# Mutating an antibody Fv against ribosomal protein uL23

The target is the bacterial large ribosomal subunit protein uL23: MEHYEIVRGPVVTEKTTLQKELNNQVTLKVDKRANRVQIKDAVEKSFNTKVKQVRTIKVKGKVKQRGKIIGKRKDWKKAIVTLMPGQRIDFFEGV

The starting Fv, numbered sequentially along each chain, is: VH: EVQLQQSGAELVRPGALVKLSCKASGFTLTNYNIHWVKQRPEQGLEWIGWIRPDNGRTIYDPRFRGKASITADTSSNTAYLQLSSLTSEDAAVYYCATLTFYGGIIRDYWGQGTTLTVSA VL: DIQMTQSPSSLFASLGGKVTITCKASQDVGYYLAWFQHKPGKGPRLLIHYIDTLQPGIPSRFSGSGSGRDYSFSISNLEPEDIATYYCLQAFKPATFGGGTKLEIK

Predicted starting complex, target first:
Amino acid sequence: MEHYEIVRGPVVTEKTTLQKELNNQVTLKVDKRANRVQIKDAVEKSFNTKVKQVRTIKVKGKVKQRGKIIGKRKDWKKAIVTLMPGQRIDFFEGV
Amino acid sequence: EVQLQQSGAELVRPGALVKLSCKASGFTLTNYNIHWVKQRPEQGLEWIGWIRPDNGRTIYDPRFRGKASITADTSSNTAYLQLSSLTSEDAAVYYCATLTFYGGIIRDYWGQGTTLTVSA
Amino acid sequence: DIQMTQSPSSLFASLGGKVTITCKASQDVGYYLAWFQHKPGKGPRLLIHYIDTLQPGIPSRFSGSGSGRDYSFSISNLEPEDIATYYCLQAFKPATFGGGTKLEIK
């Protein structure tokens, strides 16, 4: 799985907005198939940074129905990524 | 209050060199990457490049290599854009900005813009 | 480099209406796509990043979608403050903006 297929953006909630004292920690949406090693590698390559730790939480997609059409939002994975001291992530850090 | 304060308008001659400034207040520049963006009315927005002020690393759009030089002075909390060999194509408004993840969100701070006029 | 073809270049719409702007990339940019608002005399403002994620404080009437090379941005229930030029940006490598869409409301 290519590193650019793993990271899908930040998780933005009221709780993540209140994490401003932890400037070396970011919460990301990631591909559900990615393990912590793959997520670490993807973040380091995509953002040219160094990762200390990755924690993952699997989030179940909810089933919904609209008439005869039955849909399910896809399961996704939340990654809480702790960076090494002095590291950061920018929206654009590509090589 | 958090802001990026840019230097005032510049009027320069073709072939000259100019250095534009972008001073951060309310936050520490070394925690952010600083982007520079060019805006011309008919061509819209063009990304120039960015700098990591803490280590001086830069990346440029290939179209601006040899034209633009981005630097930062962490002691004055200021980033700079230097433009060389100026032509009429360089006349534009230039913005500095952040897009760094800090405190769990993307910190989207923009300067007010600096107007550069190039006259014969 | 990656070219972003944004359409339309300009638009007129009615208050309370809906508009859709598209961007087509010259190659797949994955999730690295954002939308900015730019008003005269001010710096641009990030509205949406990673295709469909709203910046904090941006109203839910703004939305984004797309995948691969084809991306869309919509504003519903148009308000007078939405008069602006809108840009897509790919941030995969190196960052490039679309040509912009000037929105006017009557």

All structures and outcomes described here are computed predictions, not experimental measurements.

## Heavy-chain N33->Y and light-chain P94->I

The mutant combining heavy-chain N33->Y in CDR-H1 with light-chain P94->I in CDR-L3 scores far below the starting design. N33 hydrogen-bonds to target R88 and E93 and rests against D90, whereas P94 makes no lasting contact. The model cannot place the mutant reliably. A bulky ring may disrupt the polar network around N33, but losing proline could also reshape CDR-L3. The starting design remains the incumbent.

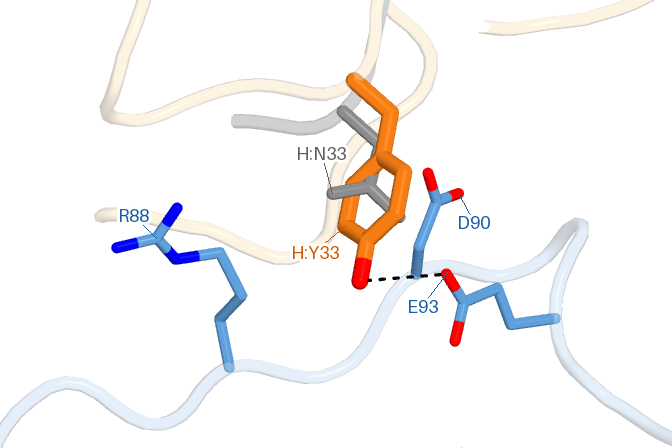
Heavy-chain N33->Y beside target R88, D90 and E93, with the old side chain gray, the new one orange and target residues blue. Throughout, dashed lines are the polar contacts of just the one model drawn; some don't hold up in repeat predictions, and the text doesn't count them.

## Heavy-chain F101->E

With heavy-chain F101->E in CDR-H3, the Fv is less likely to bind, by the model. The phenylalanine lies against target P10, V26, I89 and D90, and its backbone hydrogen-bonds to that of I89. No dependable pose emerges for glutamate, whose charge probably suits this largely nonpolar patch poorly. The incumbent stays.

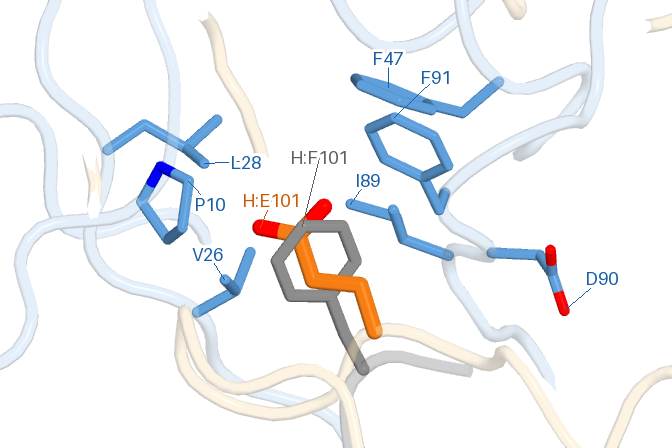
Heavy-chain F101->E, laid onto the earlier design's pose, near target P10, V26, I89 and D90.

## Heavy-chain F101->M and light-chain G30->R

Together, heavy-chain F101->M and light-chain G30->R come out ahead in the prediction. Methionine keeps the backbone bond to target I89 and the contacts with P10 and I89, exchanging V26 and D90 for F47 and F91. In CDR-L1, where glycine had no steady partner, arginine lies against target Y4 and hydrogen-bonds to it. Heavy-chain R107 also gains a salt bridge to target E21. Either the flexible nonpolar side chain or the new polar contacts could account for the gain. This mutant becomes the incumbent.

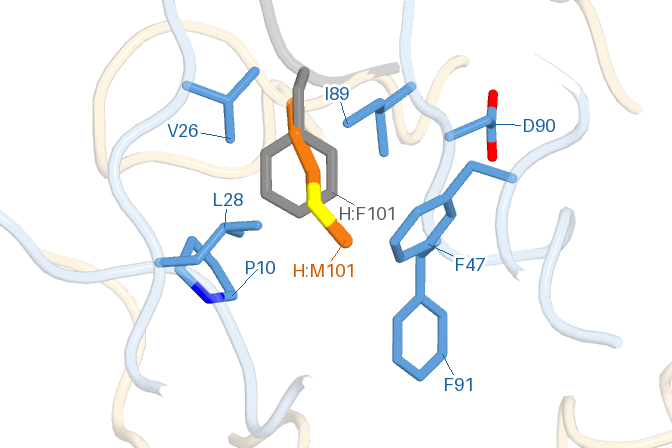
Heavy-chain F101->M among target P10, V26, F47, I89 and F91.

## Heavy-chain N31->D and M101->Y

The predicted effect of heavy-chain N31->D with M101->Y is positive. In CDR-H1, aspartate retains asparagine's backbone hydrogen bond to target R88. Tyrosine preserves the backbone bond to target I89 and touches V26, I89 and F91, giving up P10 and F47.

The pose also shifts. Heavy-chain R52 reaches target F47 and N48, and light-chain Y32 meets target V95. Meanwhile heavy-chain W47 leaves target F92, and heavy-chain L99 and T100 lose their hydrogen bonds to target F91 and D90, respectively. Neither mutation can be credited alone, and both pass into the new incumbent.

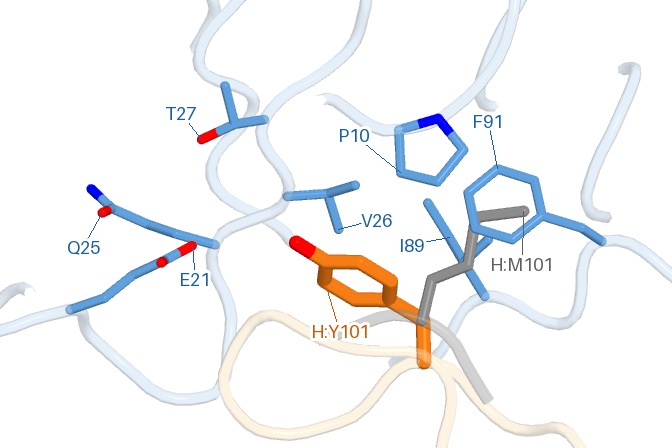
Heavy-chain M101->Y with target P10, V26, I89 and F91.

## Light-chain Y50->R

Light-chain Y50->R, in CDR-L2, falls far behind the incumbent in the prediction. The tyrosine covers target R8, G9, P10 and F91, while the arginine mutant has no well-defined placement. The likely costs are the loss of a broad ring surface and a positive charge brought near target R8. Tyrosine is retained.

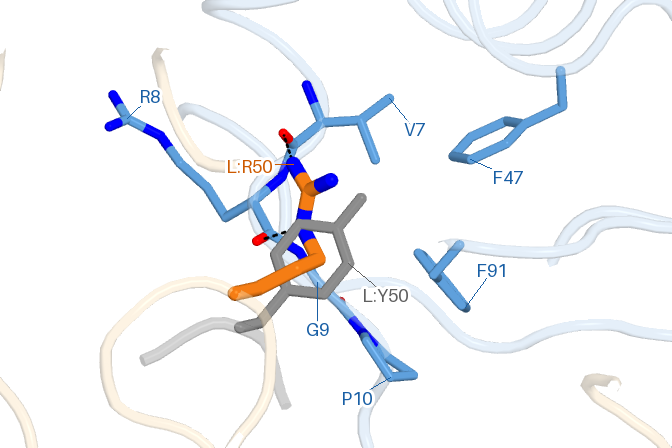
Light-chain Y50->R beside target R8, G9, P10 and F91.

## Heavy-chain T100->Q

By the model, heavy-chain T100->Q makes the Fv much less likely to bind. This CDR-H3 threonine sits against target R88, and with glutamine the complex becomes uncertain. A compact, branched side chain may be needed to fit here or to shape the loop. The incumbent is unchanged.

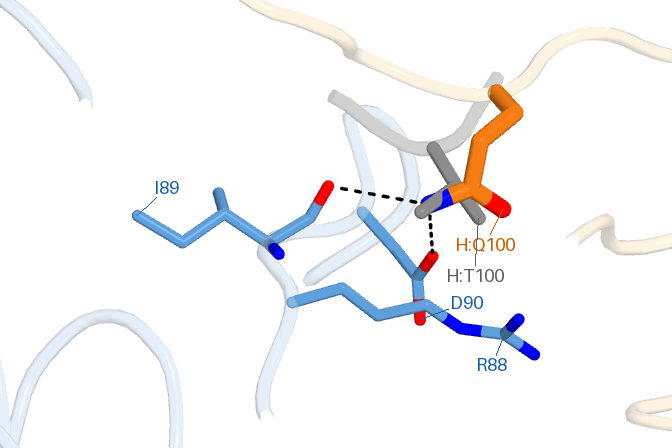
Heavy-chain T100->Q next to target R88, I89 and D90.

## Heavy-chain Y101->K

The heavy-chain Y101->K mutant scores far below the incumbent and is set aside. Tyrosine's contacts with target V26, I89 and F91 give way to a complex the model cannot settle. Phenylalanine, methionine and tyrosine are all accommodated here, but glutamate and lysine are not, which suggests that the patch accepts large uncharged side chains and resists either charge.

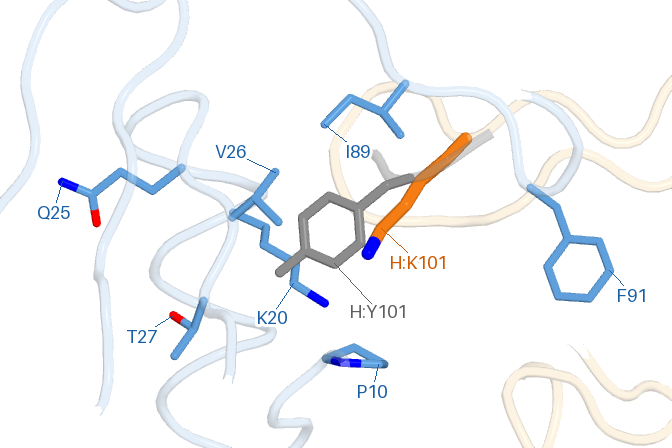
Heavy-chain Y101->K among target P10, V26, I89 and F91.

## Light-chain P56->R

Light-chain P56->R, in CDR-L2, scores above the incumbent. Proline only rests against target V12. Arginine extends along target E14, forms a salt bridge with it, and hydrogen-bonds to the backbone of T13 and E14. Its long reach and multiple hydrogen-bond donors appear well matched to a loop offering both a carboxylate and backbone oxygens. The mutant takes over as incumbent.

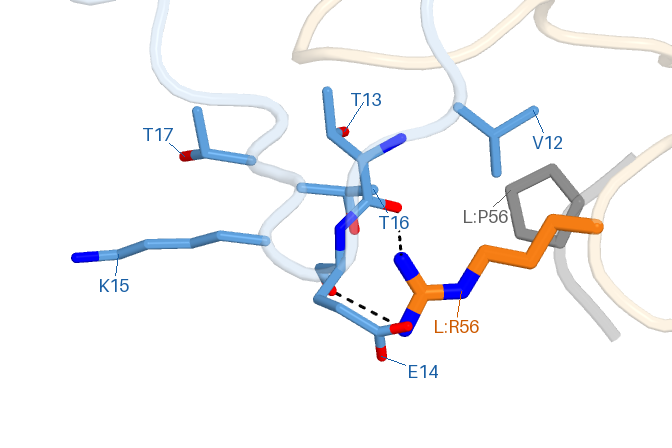
Light-chain P56->R along target V12, T13 and E14.

## Light-chain Y32->F and R56->P

For light-chain Y32->F with R56->P, the predicted effect is strongly negative. In CDR-L1, the ring at position 32 loses its hydroxyl and contacts target F47 instead of V95. Proline forfeits the bonds to target T13 and E14, and heavy-chain R52 loses its links to target F47 and E93. Undoing the previous gain probably explains part of the drop, though Y32->F may add to it. Neither mutation is kept.

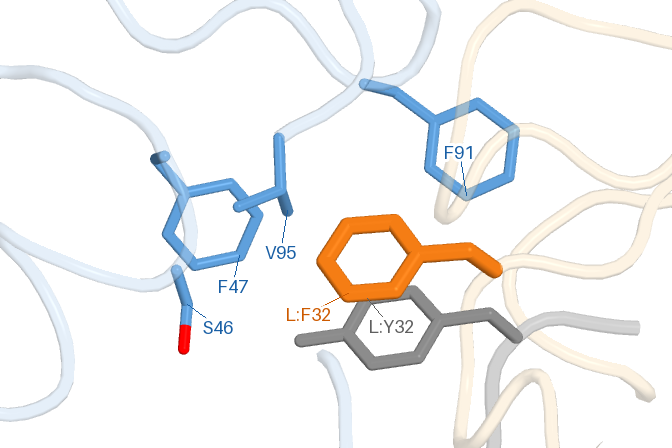
Light-chain Y32->F near target S46, F47, F91 and V95.

## Heavy-chain G103->Y and light-chain F92->I

Pairing heavy-chain G103->Y with light-chain F92->I comes out behind in the prediction. The CDR-H3 glycine uses its backbone to hydrogen-bond to target T17 and N23, and tyrosine trades those bonds for contact with E21 and N24. In CDR-L3, isoleucine keeps the contact with target Y4 and the backbone bond to V95, but no longer nestles against V95. Heavy-chain Y101 and I106 also lose contact with target P10 and F92, respectively. Either mutation could be responsible, and the incumbent stands.

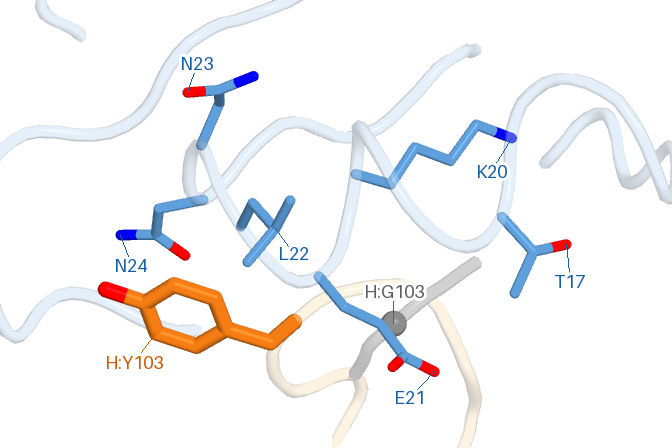
Heavy-chain G103->Y near target T17, E21, N23 and N24.

## Light-chain T53->I

Light-chain T53->I scores about level with the incumbent. The CDR-L2 threonine only grazes target V12 and K29, while isoleucine settles against G9. This added nonpolar contact seems too minor to matter, and it is not carried forward.

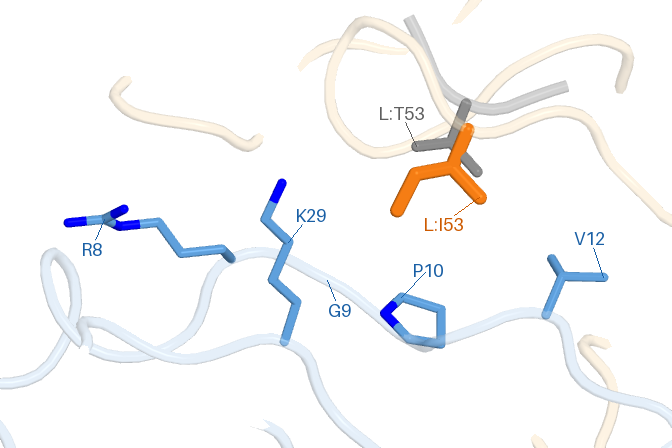
Light-chain T53->I near target G9, V12 and K29.

## Heavy-chain G103->L

On its own, heavy-chain G103->L leaves the Fv less likely to bind, by the model. Leucine touches target E21, but glycine's backbone bonds to T17 and N23 disappear, as they do with tyrosine. Having no side chain plausibly lets the loop approach closely enough to form them. Glycine stays.

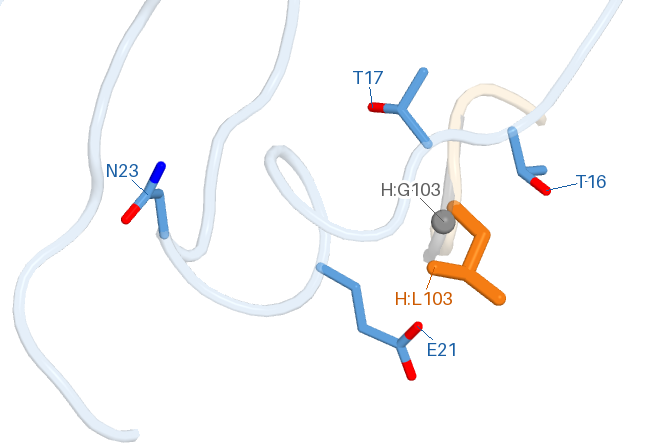
Heavy-chain G103->L beside target T17, E21 and N23.

## Heavy-chain L99->F and light-chain F92->Y

The mutant with heavy-chain L99->F and light-chain F92->Y scores below the incumbent. Both positions keep their partners: CDR-H3 residue 99 still meets target F92, and light-chain residue 92 still engages target Y4 and V95. Elsewhere, heavy-chain N33 loses a hydrogen bond to target D90, and heavy-chain I106 parts from target F92. The larger residue at 99 may crowd its neighbours, but the local contacts do not explain the result. Both mutations are dropped.

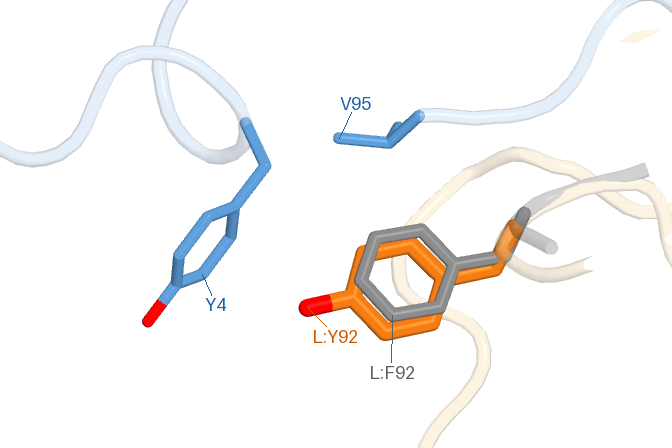
Light-chain F92->Y with target Y4 and V95.

## Heavy-chain T100->D

Heavy-chain T100->D has a large negative predicted effect. Aspartate might seem a natural partner for target R88, which threonine touches, yet no trustworthy pose results. Repulsion from nearby target D90 is possible, but neutral glutamine also fares badly, so threonine's shape is the more general explanation. The incumbent holds.

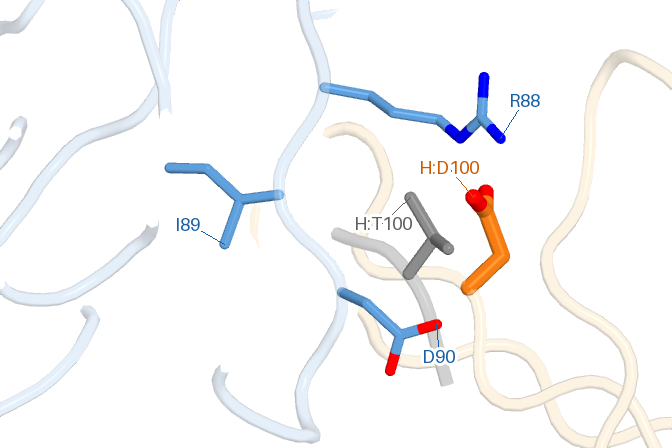
Heavy-chain T100->D next to target R88, I89 and D90.

## Light-chain L54->I

The prediction is essentially unchanged by light-chain L54->I in CDR-L2. Both isomers merely brush target V12, so moving the branch point probably has little to act on. Leucine remains.

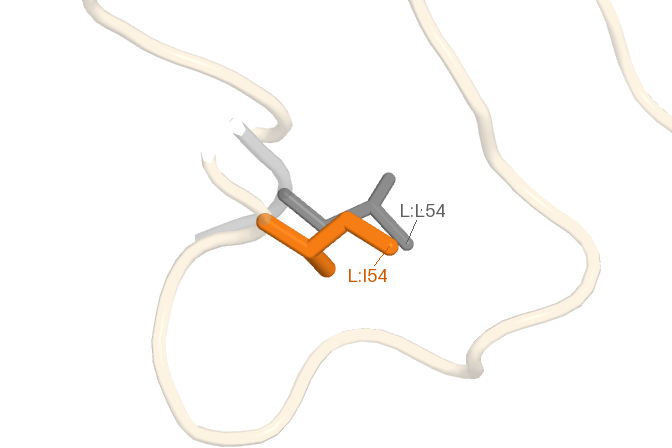
Light-chain L54->I, with no target residue close enough to be drawn.

## Heavy-chain Y102->V and light-chain F92->L

Heavy-chain Y102->V with light-chain F92->L comes out behind the incumbent in the prediction. The CDR-H3 tyrosine lies against target L18 and N23, whereas valine finds no steady partner. Leucine keeps both the contact and the backbone bond with target V95, but loses Y4. Each mutation removes an aromatic surface, so either may contribute, and neither is adopted.

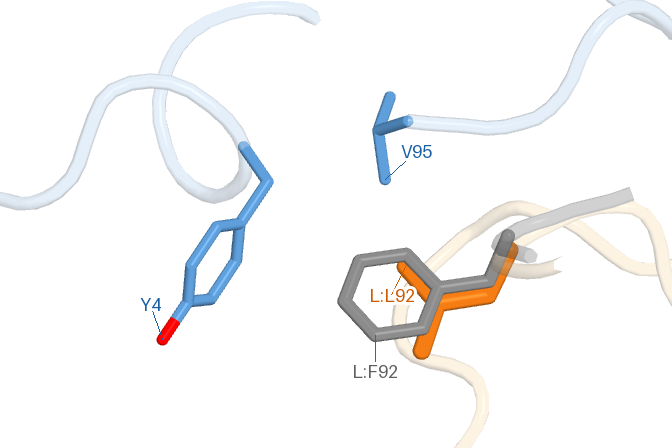
Light-chain F92->L with target Y4 and V95.

## The resulting design

The best design is the incumbent established by light-chain P56->R, which also carries light-chain G30->R and heavy-chain N31->D and F101->Y. It scores far above the starting Fv, although its predicted interface is only moderately confident.

Its sequence is: VH: EVQLQQSGAELVRPGALVKLSCKASGFTLTDYNIHWVKQRPEQGLEWIGWIRPDNGRTIYDPRFRGKASITADTSSNTAYLQLSSLTSEDAAVYYCATLTYYGGIIRDYWGQGTTLTVSA VL: DIQMTQSPSSLFASLGGKVTITCKASQDVRYYLAWFQHKPGKGPRLLIHYIDTLQRGIPSRFSGSGSGRDYSFSISNLEPEDIATYYCLQAFKPATFGGGTKLEIK

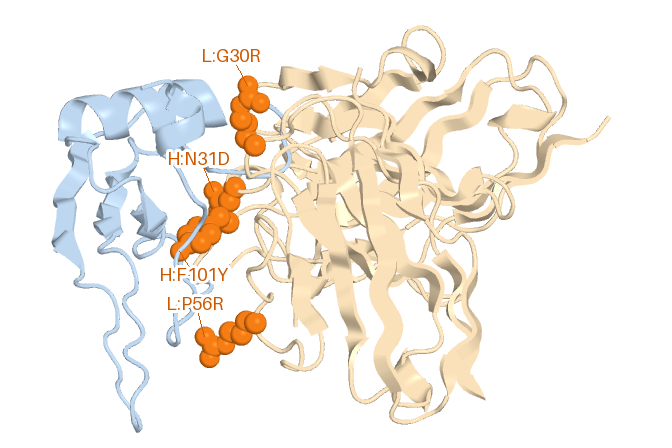
The whole final complex, with the target pale blue, the binder pale orange and side chains that differ from the start shown as orange spheres.

## What uL23 wants from a binder

The predictions favor large uncharged side chains over the target's nonpolar surface around P10, V26, I89 and F91. Heavy-chain Y101 and light-chain Y50 fill that role, and the charged replacements tried at both fare poorly. Target F92 is enclosed by nonpolar residues from both chains, including heavy-chain L99 and I106.

Charge is favored where it meets a complementary partner, most clearly light-chain R56 at target E14. Light-chain R30 against target Y4 and heavy-chain D31, which pairs with target K20 in the final model, also belong to improved designs, though neither is tested alone.

Close approaches appear to need small residues: threonine at heavy-chain 100 and glycine at 103. Paired mutants argue more tentatively for keeping heavy-chain N33 among target R88, D90 and E93, along with the rings of heavy-chain Y102 and light-chain Y32 and F92. Isoleucine at light-chain 53 or 54 makes little predicted difference. Above all, the predictions favor avoiding charge on the nonpolar patch and bulk where the backbone makes the bonds.